Mutating a nanobody against a histidine phosphatase family protein

How can a nanobody grip a surface that is part helix, part strand and part loop? The chosen site on this histidine phosphatase family protein from Bacillales mixes charged side chains, aromatic rings and exposed backbone, so a binder must reconcile charge, shape and hydrogen bonding in one pose. All structures and binding effects here are model predictions, and experiments might show otherwise.

Target sequence: MKILLIRHGQSEADLLNVHEGSADFPLTEEGVLQAEKMAKRVKAEIPPNIIWASTFKRARKTASILAETVGCPIHYLPELREHDNGDMAGKPLEVVEFPRHLLPHEKFGGYGESAIEFRSRGEHIFSYIKNASKEYNTIAIVTH

Starting nanobody: EVQLVESGGGLVQAGGSLRLSCVASGITLSEYGVAWYRQPPGNERDWVATIDEFGTRYADSVKGRFTVSRDNAKNTLYLQMNSLEPEDTATYYCWDNDKHIWGQGTLVTVSS

In silico complex, binder last:
Amino acid sequence: MKILLIRHGQSEADLLNVHEGSADFPLTEEGVLQAEKMAKRVKAEIPPNIIWASTFKRARKTASILAETVGCPIHYLPELREHDNGDMAGKPLEVVEFPRHLLPHEKFGGYGESAIEFRSRGEHIFSYIKNASKEYNTIAIVTH
Amino acid sequence: EVQLVESGGGLVQAGGSLRLSCVASGITLSEYGVAWYRQPPGNERDWVATIDEFGTRYADSVKGRFTVSRDNAKNTLYLQMNSLEPEDTATYYCWDNDKHIWGQGTLVTVSS
Repeated sequence: MKILLIRHGQSEADLLNVHEGSADFPLTEEGVLQAEKMAKRVKAEIPPNIIWASTFKRARKTASILAETVGCPIHYLPELREHDNGDMAGKPLEVVEFPRHLLPHEKFGGYGESAIEFRSRGEHIFSYIKNASKEYNTIAIVTH
Repeated sequence: EVQLVESGGGLVQAGGSLRLSCVASGITLSEYGVAWYRQPPGNERDWVATIDEFGTRYADSVKGRFTVSRDNAKNTLYLQMNSLEPEDTATYYCWDNDKHIWGQGTLVTVSS
């Protein structure tokens, strides 16, 4: 089984200079163009049989562009979402600093995910996807 | 209890039409997307059609013959199947992209 790991196109958070994480920003116009270029190349070189995607707008739109170009289904999984950064989400980068001293079990932004929690759901969802995709030669995972 | 129930399957002659329904209970059909799959006898489950927030998509083998639609007021997904061929013989399943659940399926048999 071949696995394409695809990052979503540019989001509006990139232009606003804000923390993204659990904030559900859409793609920019440039982000859409990036996804379209990616989709044409993927169709030509290694078309997937199925797409697994994060449920955030930026990932859903990227996956949608790929699926329309290739002609395949999309399965959405909340567990493919970006790290939940709690209260930091959507706040300016210059006002809220990235925490550099959190222990692996301590939550980001008060109520977000710890590093351990994020890794744990990532490992679980990867195992789920591989088992659910055993019949496919090529899959794509659209995430962050 | 959350479930999807397919209906409308049966025996039809080649060239005929059928309309399948999938009624969801315990959930609202996902705005992220809902899909039809089919499993031919002795074969793997194949994707047929999707309707989601971005529109509809179809497998090449059914494009132009099948139409997927939904009625949100009835919480129901539809598959209109026209110009049926013996190769369309399968158990048809609906699938919800939010809960990742399958219905029990409805059998469609297309005879020559």

Residues are numbered sequentially along each chain, not by an antibody scheme. Every mutation is in the binder, and each variant is made from and compared with the template, the best design so far.

1. How would you characterise the impact of p.Tyr32Gly on the bound state? It is predicted to be greatly destabilised. The binder's Tyr32, in CDR1, lies against the target's Thr55, Arg60 and Tyr76. Glycine has no side chain and keeps no steady contact, so the loss probably reflects the missing ring that spanned these residues.

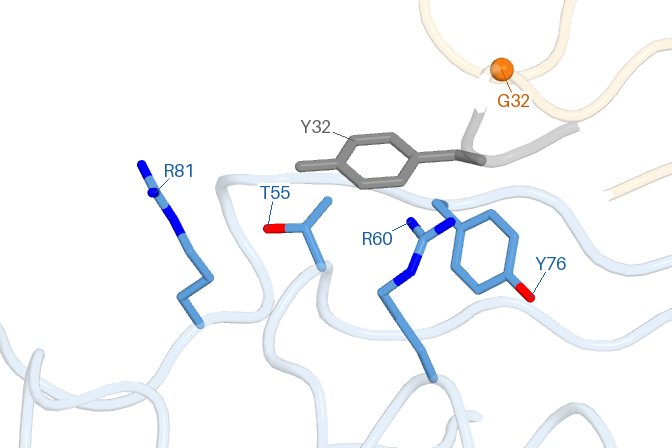
The p.Tyr32Gly site, with the old side chain in gray, the new residue in orange and the target's Thr55, Arg60, Tyr76 and Arg81 in blue. The close-ups each come from a single predicted structure, whose polar contacts are dashed; only those that persist from model to model count as bonds in the text.

2. True or false: p.Asn97Tyr would cost the binder some of its predicted binding. True, and much is lost. Asn97, in CDR3, hydrogen-bonds to the backbone of the target's Ile74 and Tyr76 and rests against its His75 and Tyr76. Tyrosine touches Ile74 and Tyr76 but makes neither bond. The pose shifts, and the binder's framework Tyr37 trades its hydrogen bond to target His75 for one to the Cys72 backbone. A bulky ring seems ill-suited to a place so near the target's strand.

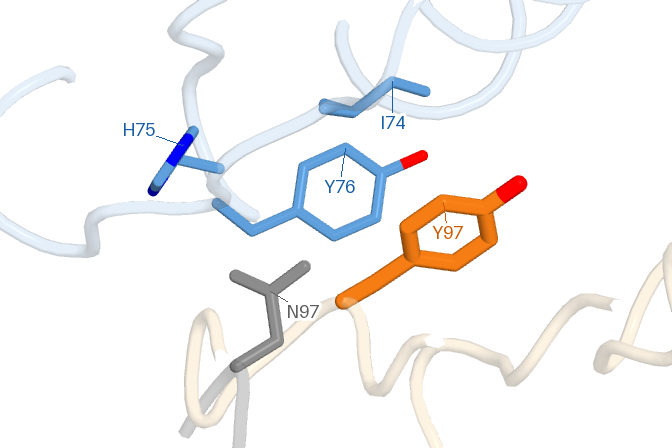
The p.Asn97Tyr site with the target's Ile74, His75 and Tyr76.

3. Suppose p.Arg57Tyr were introduced into the binder. What would happen to its binding? It is predicted to weaken sharply. Arg57, in CDR2, stretches across the target's Ala67, Glu68 and Ile74 and hydrogen-bonds to the backbone of its Cys72. With tyrosine, no reliable bound arrangement emerges. A rigid, neutral ring presumably cannot stand in for a flexible chain with a charged tip.

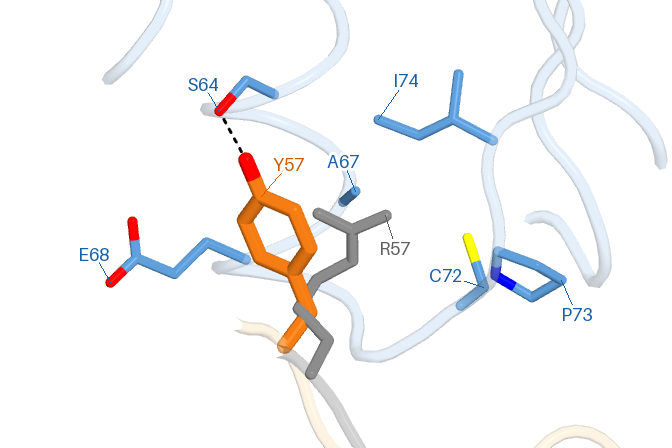
The p.Arg57Tyr site with the target's Ser64, Ala67, Glu68, Cys72, Pro73 and Ile74.

4. True or false: p.Arg57Leu makes the nanobody a weaker binder of the target. True, it is predicted to be far weaker, and its placement becomes uncertain. Leucine could in principle cover some of the nonpolar surface at the target's Ala67 and Ile74. However, it is shorter than arginine and has no side-chain donor for the target's Cys72 backbone, which suggests that hydrophobic contact alone is insufficient.

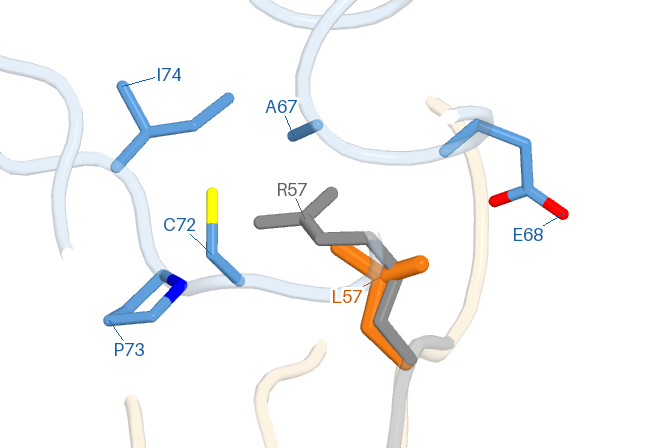
The p.Arg57Leu variant overlaid on the template's pose, with the target's Ala67, Glu68, Cys72, Pro73 and Ile74.

5. Does the binder bind the target better with p.Trp95Tyr? Yes, it is predicted to bind better. Both rings at this CDR3 position sit against the target's His75, and the differences lie elsewhere. The binder's Asn97 exchanges its earlier hydrogen bonds for a backbone-to-backbone bond with target Tyr76, and the binder's His100 now meets target His75. The framework's Glu44 also ceases to sit near the like-charged target Glu135. The smaller ring may let CDR3 settle more comfortably along the strand. This variant becomes the template.

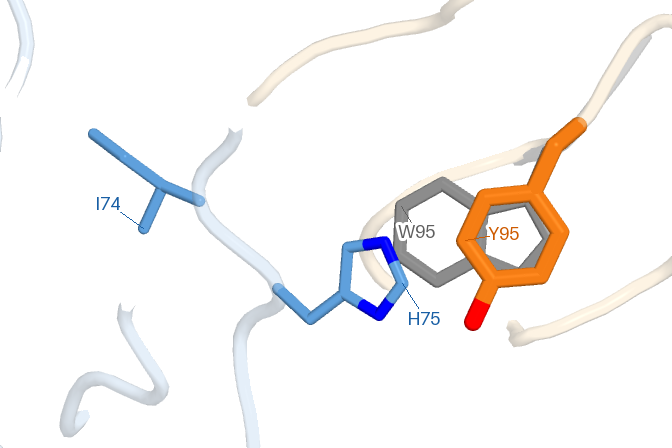
The p.Trp95Tyr site with the target's Ile74 and His75.

6. How would you characterise the impact of p.Glu53Trp on the bound state? The model predicts strong destabilisation. Glu53, in CDR2, forms a salt bridge with Arg60 on a target helix, whereas the tryptophan variant finds no dependable pose. The mutation removes the negative charge and adds considerable bulk, and either could be responsible.

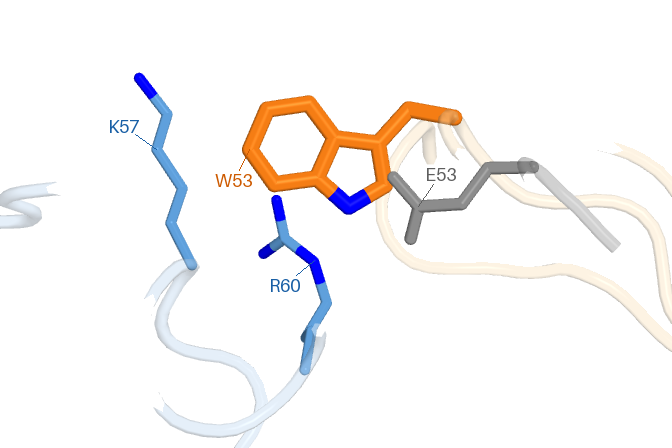
The p.Glu53Trp site with the target's Lys57 and Arg60.

7. True or false: p.Tyr95Arg would cost the binder some of its predicted binding. True, a great deal of it. The template's Tyr95 leans on the target's His75, but with arginine the complex cannot be modelled with confidence. Since tryptophan and tyrosine both support a pose, this position appears to prefer a neutral aromatic face to a flexible cation.

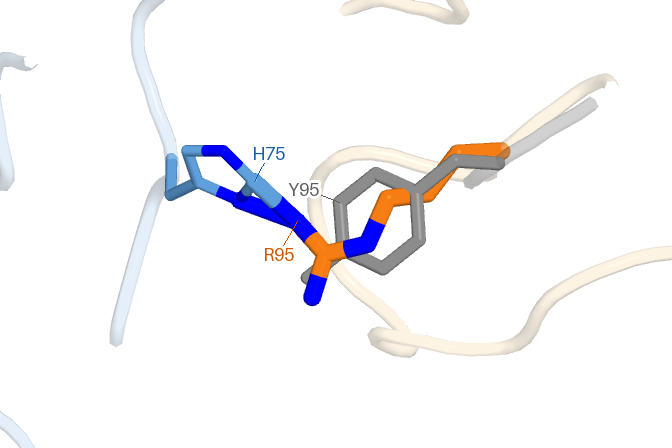
The p.Tyr95Arg site with the target's His75.

8. Suppose p.His100Thr were introduced. What would happen to binding? It would be expected to weaken greatly. His100, in CDR3, contacts the target's His75 and Leu77 and hydrogen-bonds to its Tyr76 backbone. Threonine touches and hydrogen-bonds to His75 but loses the other interactions. The pose moves, and the binder's Arg57 gains a salt bridge to target Glu68 while nearing the like-charged Lys61. In the framework, Tyr37 loses its bond to target His75, and Trp47 leaves target Cys72 and Pro73. The new polar contacts evidently do not compensate.

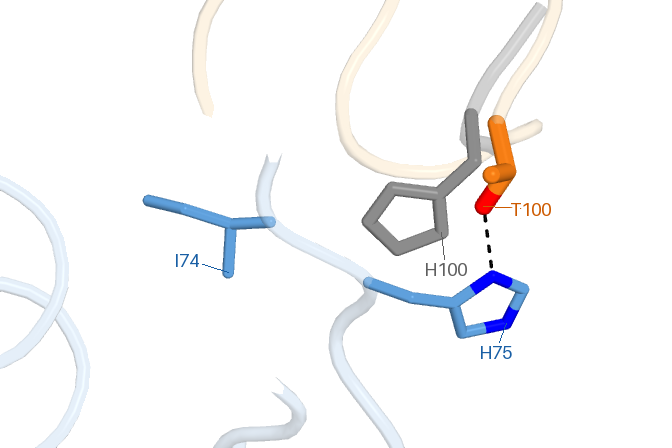
The p.His100Thr site, with the template overlaid on the variant's pose and the target's Ile74 and His75 shown.

9. True or false: p.His100Lys makes the nanobody a weaker binder. True, it is predicted to be much weaker, with no convincing pose. Lysine can donate hydrogen bonds, but it is flexible and charged. It may be unable to reproduce the way histidine's flat ring fits by the target's His75 and Leu77 while bonding to the Tyr76 backbone.

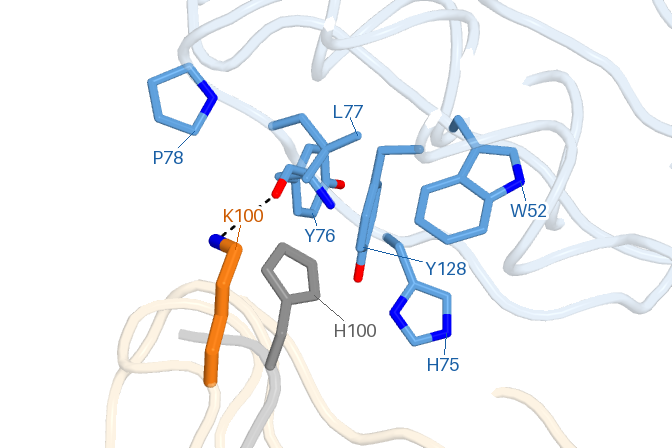
The p.His100Lys site with the target's Trp52, His75, Tyr76, Leu77, Pro78 and Tyr128.

10. Does the binder bind the target better with p.Tyr32Lys? No, predicted binding is worse. Lysine still reaches the target's Thr55, Arg60 and Tyr76, as tyrosine does, but it places a positive charge near Arg60. The retained contact may explain why the penalty is milder than with glycine, while repulsion and the loss of the ring may explain why there is one.

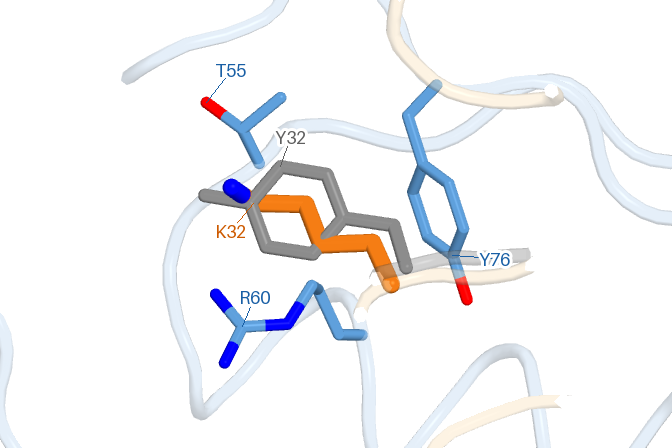
The p.Tyr32Lys site with the target's Thr55, Arg60 and Tyr76.

11. How would you characterise the impact of p.Arg57Met on the bound state? It is computed to be severely destabilised, and no trustworthy pose remains. Methionine resembles the flexible stem that arginine lays over the target's Ala67, Glu68 and Ile74, but lacks its charge and its donors for the Cys72 backbone. Flexibility and length apparently need the polar tip as well.

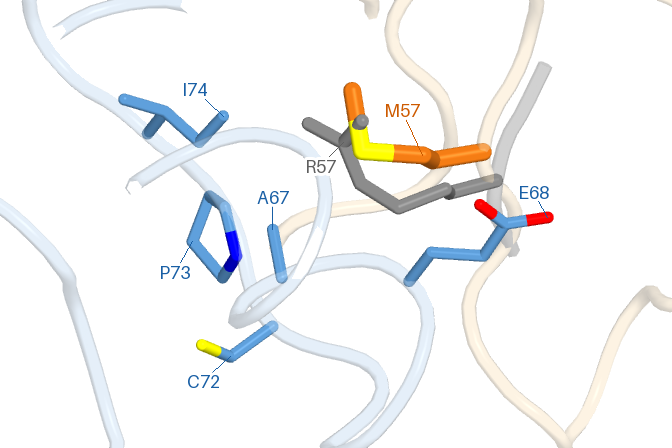
The p.Arg57Met site with the target's Ala67, Glu68, Cys72, Pro73 and Ile74.

12. True or false: p.Asp52His would cost the binder some of its predicted binding. True, the loss is large, and the pose becomes unreliable. The binder's Asp52, in CDR2, only grazes the target's Tyr76, so its contacts do not explain the result. Histidine might crowd the interface or disturb the loop that carries the binder's Glu53 and Phe54, but that is conjecture.

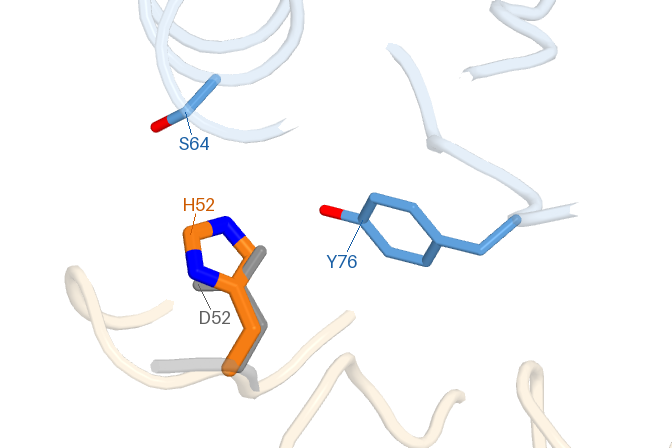
The p.Asp52His variant overlaid on the template's pose, with the target's Ser64 and Tyr76.

13. Suppose p.His100Phe were introduced. What would happen to binding? The prediction is a steep decline. Phenylalanine lies against the target's His75, Tyr76 and Leu77, but its ring cannot make histidine's hydrogen bond to the Tyr76 backbone. The pose shifts, and as with threonine, the binder's Tyr37 loses its bond to target His75 and its Trp47 leaves target Cys72 and Pro73. Histidine's combination of a ring and a hydrogen bond seems to keep the interface aligned.

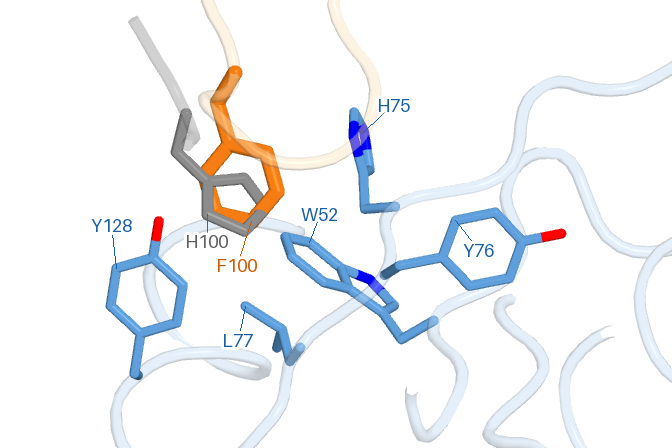
The p.His100Phe site with the target's Trp52, His75, Tyr76, Leu77 and Tyr128.

14. True or false: p.Asp98Gln makes the nanobody a weaker binder. False; its predicted binding barely shifts. Asp98, in CDR3, hardly brushes the target's Tyr76, while the longer, neutral glutamine rests against it. Removing the charge and adding this contact bring no clear net benefit, so the template keeps Asp98.

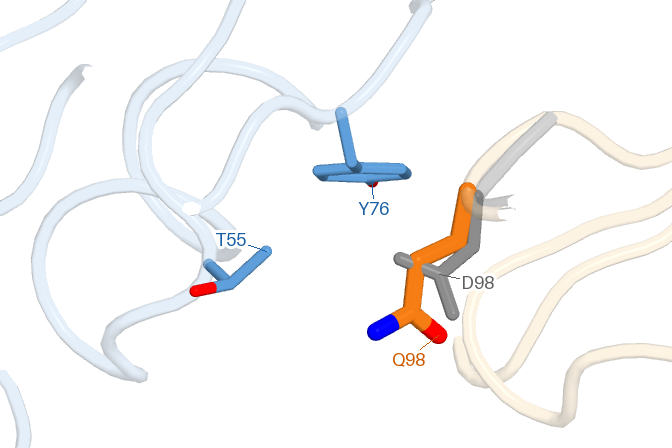
The p.Asp98Gln site with the target's Thr55 and Tyr76.

15. Does the binder bind the target better with p.Arg57Lys? No, it is predicted to bind worse. Lysine keeps the positive charge and the contacts with the target's Ala67 and Glu68, and it hydrogen-bonds to target Ser64. It loses arginine's contact with target Ile74 and its bond to the Cys72 backbone, although the binder's Asn97 regains a bond to the Ile74 backbone. The smaller penalty than with tyrosine, leucine or methionine suggests that a charged donor helps, and that arginine's longer reach and broader tip help further.

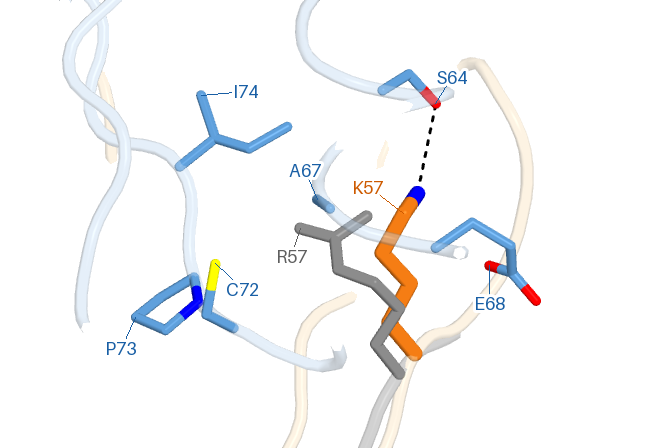
The p.Arg57Lys site with the target's Ser64, Ala67, Glu68, Cys72, Pro73 and Ile74.

16. How would you characterise the impact of p.Arg57Pro on the bound state? It is predicted to be heavily destabilised, leaving no well-defined pose. Proline has neither arginine's reach across the target's Ala67, Glu68 and Ile74 nor a donor for the Cys72 backbone. Its ring may also distort the binder's own backbone.

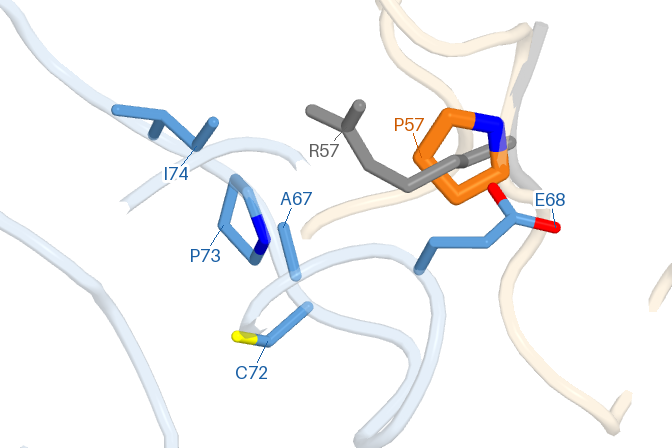
The p.Arg57Pro variant overlaid on the template's pose, with the target's Ala67, Glu68, Cys72, Pro73 and Ile74.

17. True or false: p.Asp98Ile would cost the binder some of its predicted binding. False; it gains binding in the model. Where aspartate scarcely meets the target's Tyr76, isoleucine nestles against both Tyr76 and Pro78. Glutamine also removes the charge and contacts Tyr76 without a clear gain, so the benefit probably comes from a nonpolar side chain that extends its cover to Pro78. This variant becomes the template.

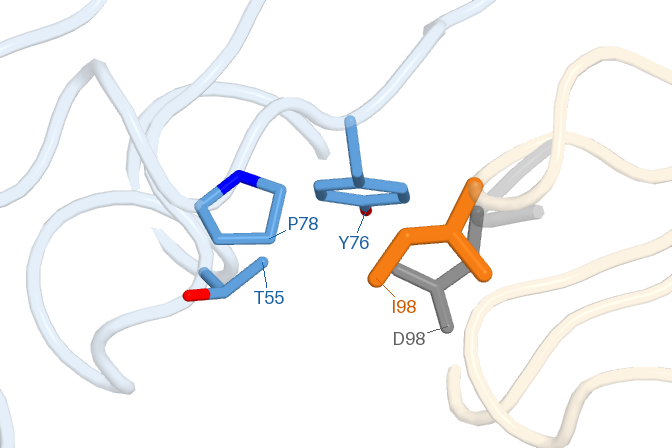
The p.Asp98Ile site with the target's Thr55, Tyr76 and Pro78.

The best design overall is p.Trp95Tyr/p.Asp98Ile, which is predicted to bind better than the starting nanobody and has a confidently modelled interface.

Final nanobody: EVQLVESGGGLVQAGGSLRLSCVASGITLSEYGVAWYRQPPGNERDWVATIDEFGTRYADSVKGRFTVSRDNAKNTLYLQMNSLEPEDTATYYCYDNIKHIWGQGTLVTVSS

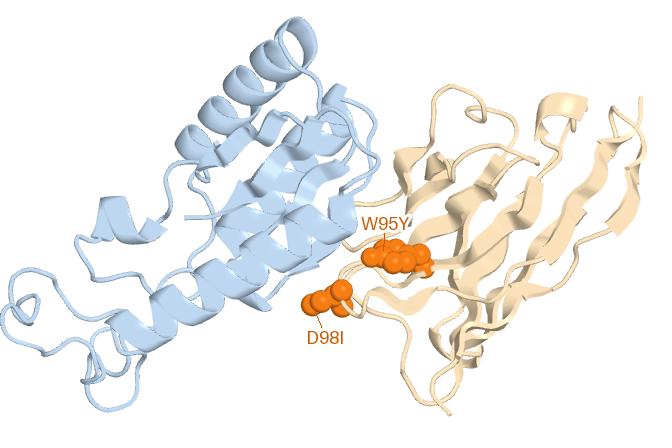
The final complex, with the target in pale blue, the binder in pale orange and the side chains that differ from the start as orange spheres.

What does this target want from a binder? Along its strand from Ile74 to Leu77, the predictions favor a close-fitting CDR3 that hydrogen-bonds to the backbone. The binder's Asn97 and His100 both bond to the main chain of target Tyr76. Tyrosine at 95 contacts target His75, and in the final design hydrogen-bonds to it too, while nonpolar isoleucine at 98 covers target Tyr76 and Pro78.

Around the target's helix, the predictions favor an aromatic Tyr32 and an acidic Glu53 beside target Arg60, and an arginine at 57 that reaches to the target's Cys72 backbone. The binder's Phe54 lies on the same helix, its Tyr37 bonds to target His75, and its Trp47 covers the target loop from Gly71 to Pro73, though none of these is tested by mutation.

The predictions disfavor a positive charge at binder positions 32, 95 or 100, bulky rings at 53 or 97, glycine at 32 and histidine at 52. Above all, they disfavor giving up the backbone hydrogen bonds of Arg57 and His100, even for side chains that make other contacts in return.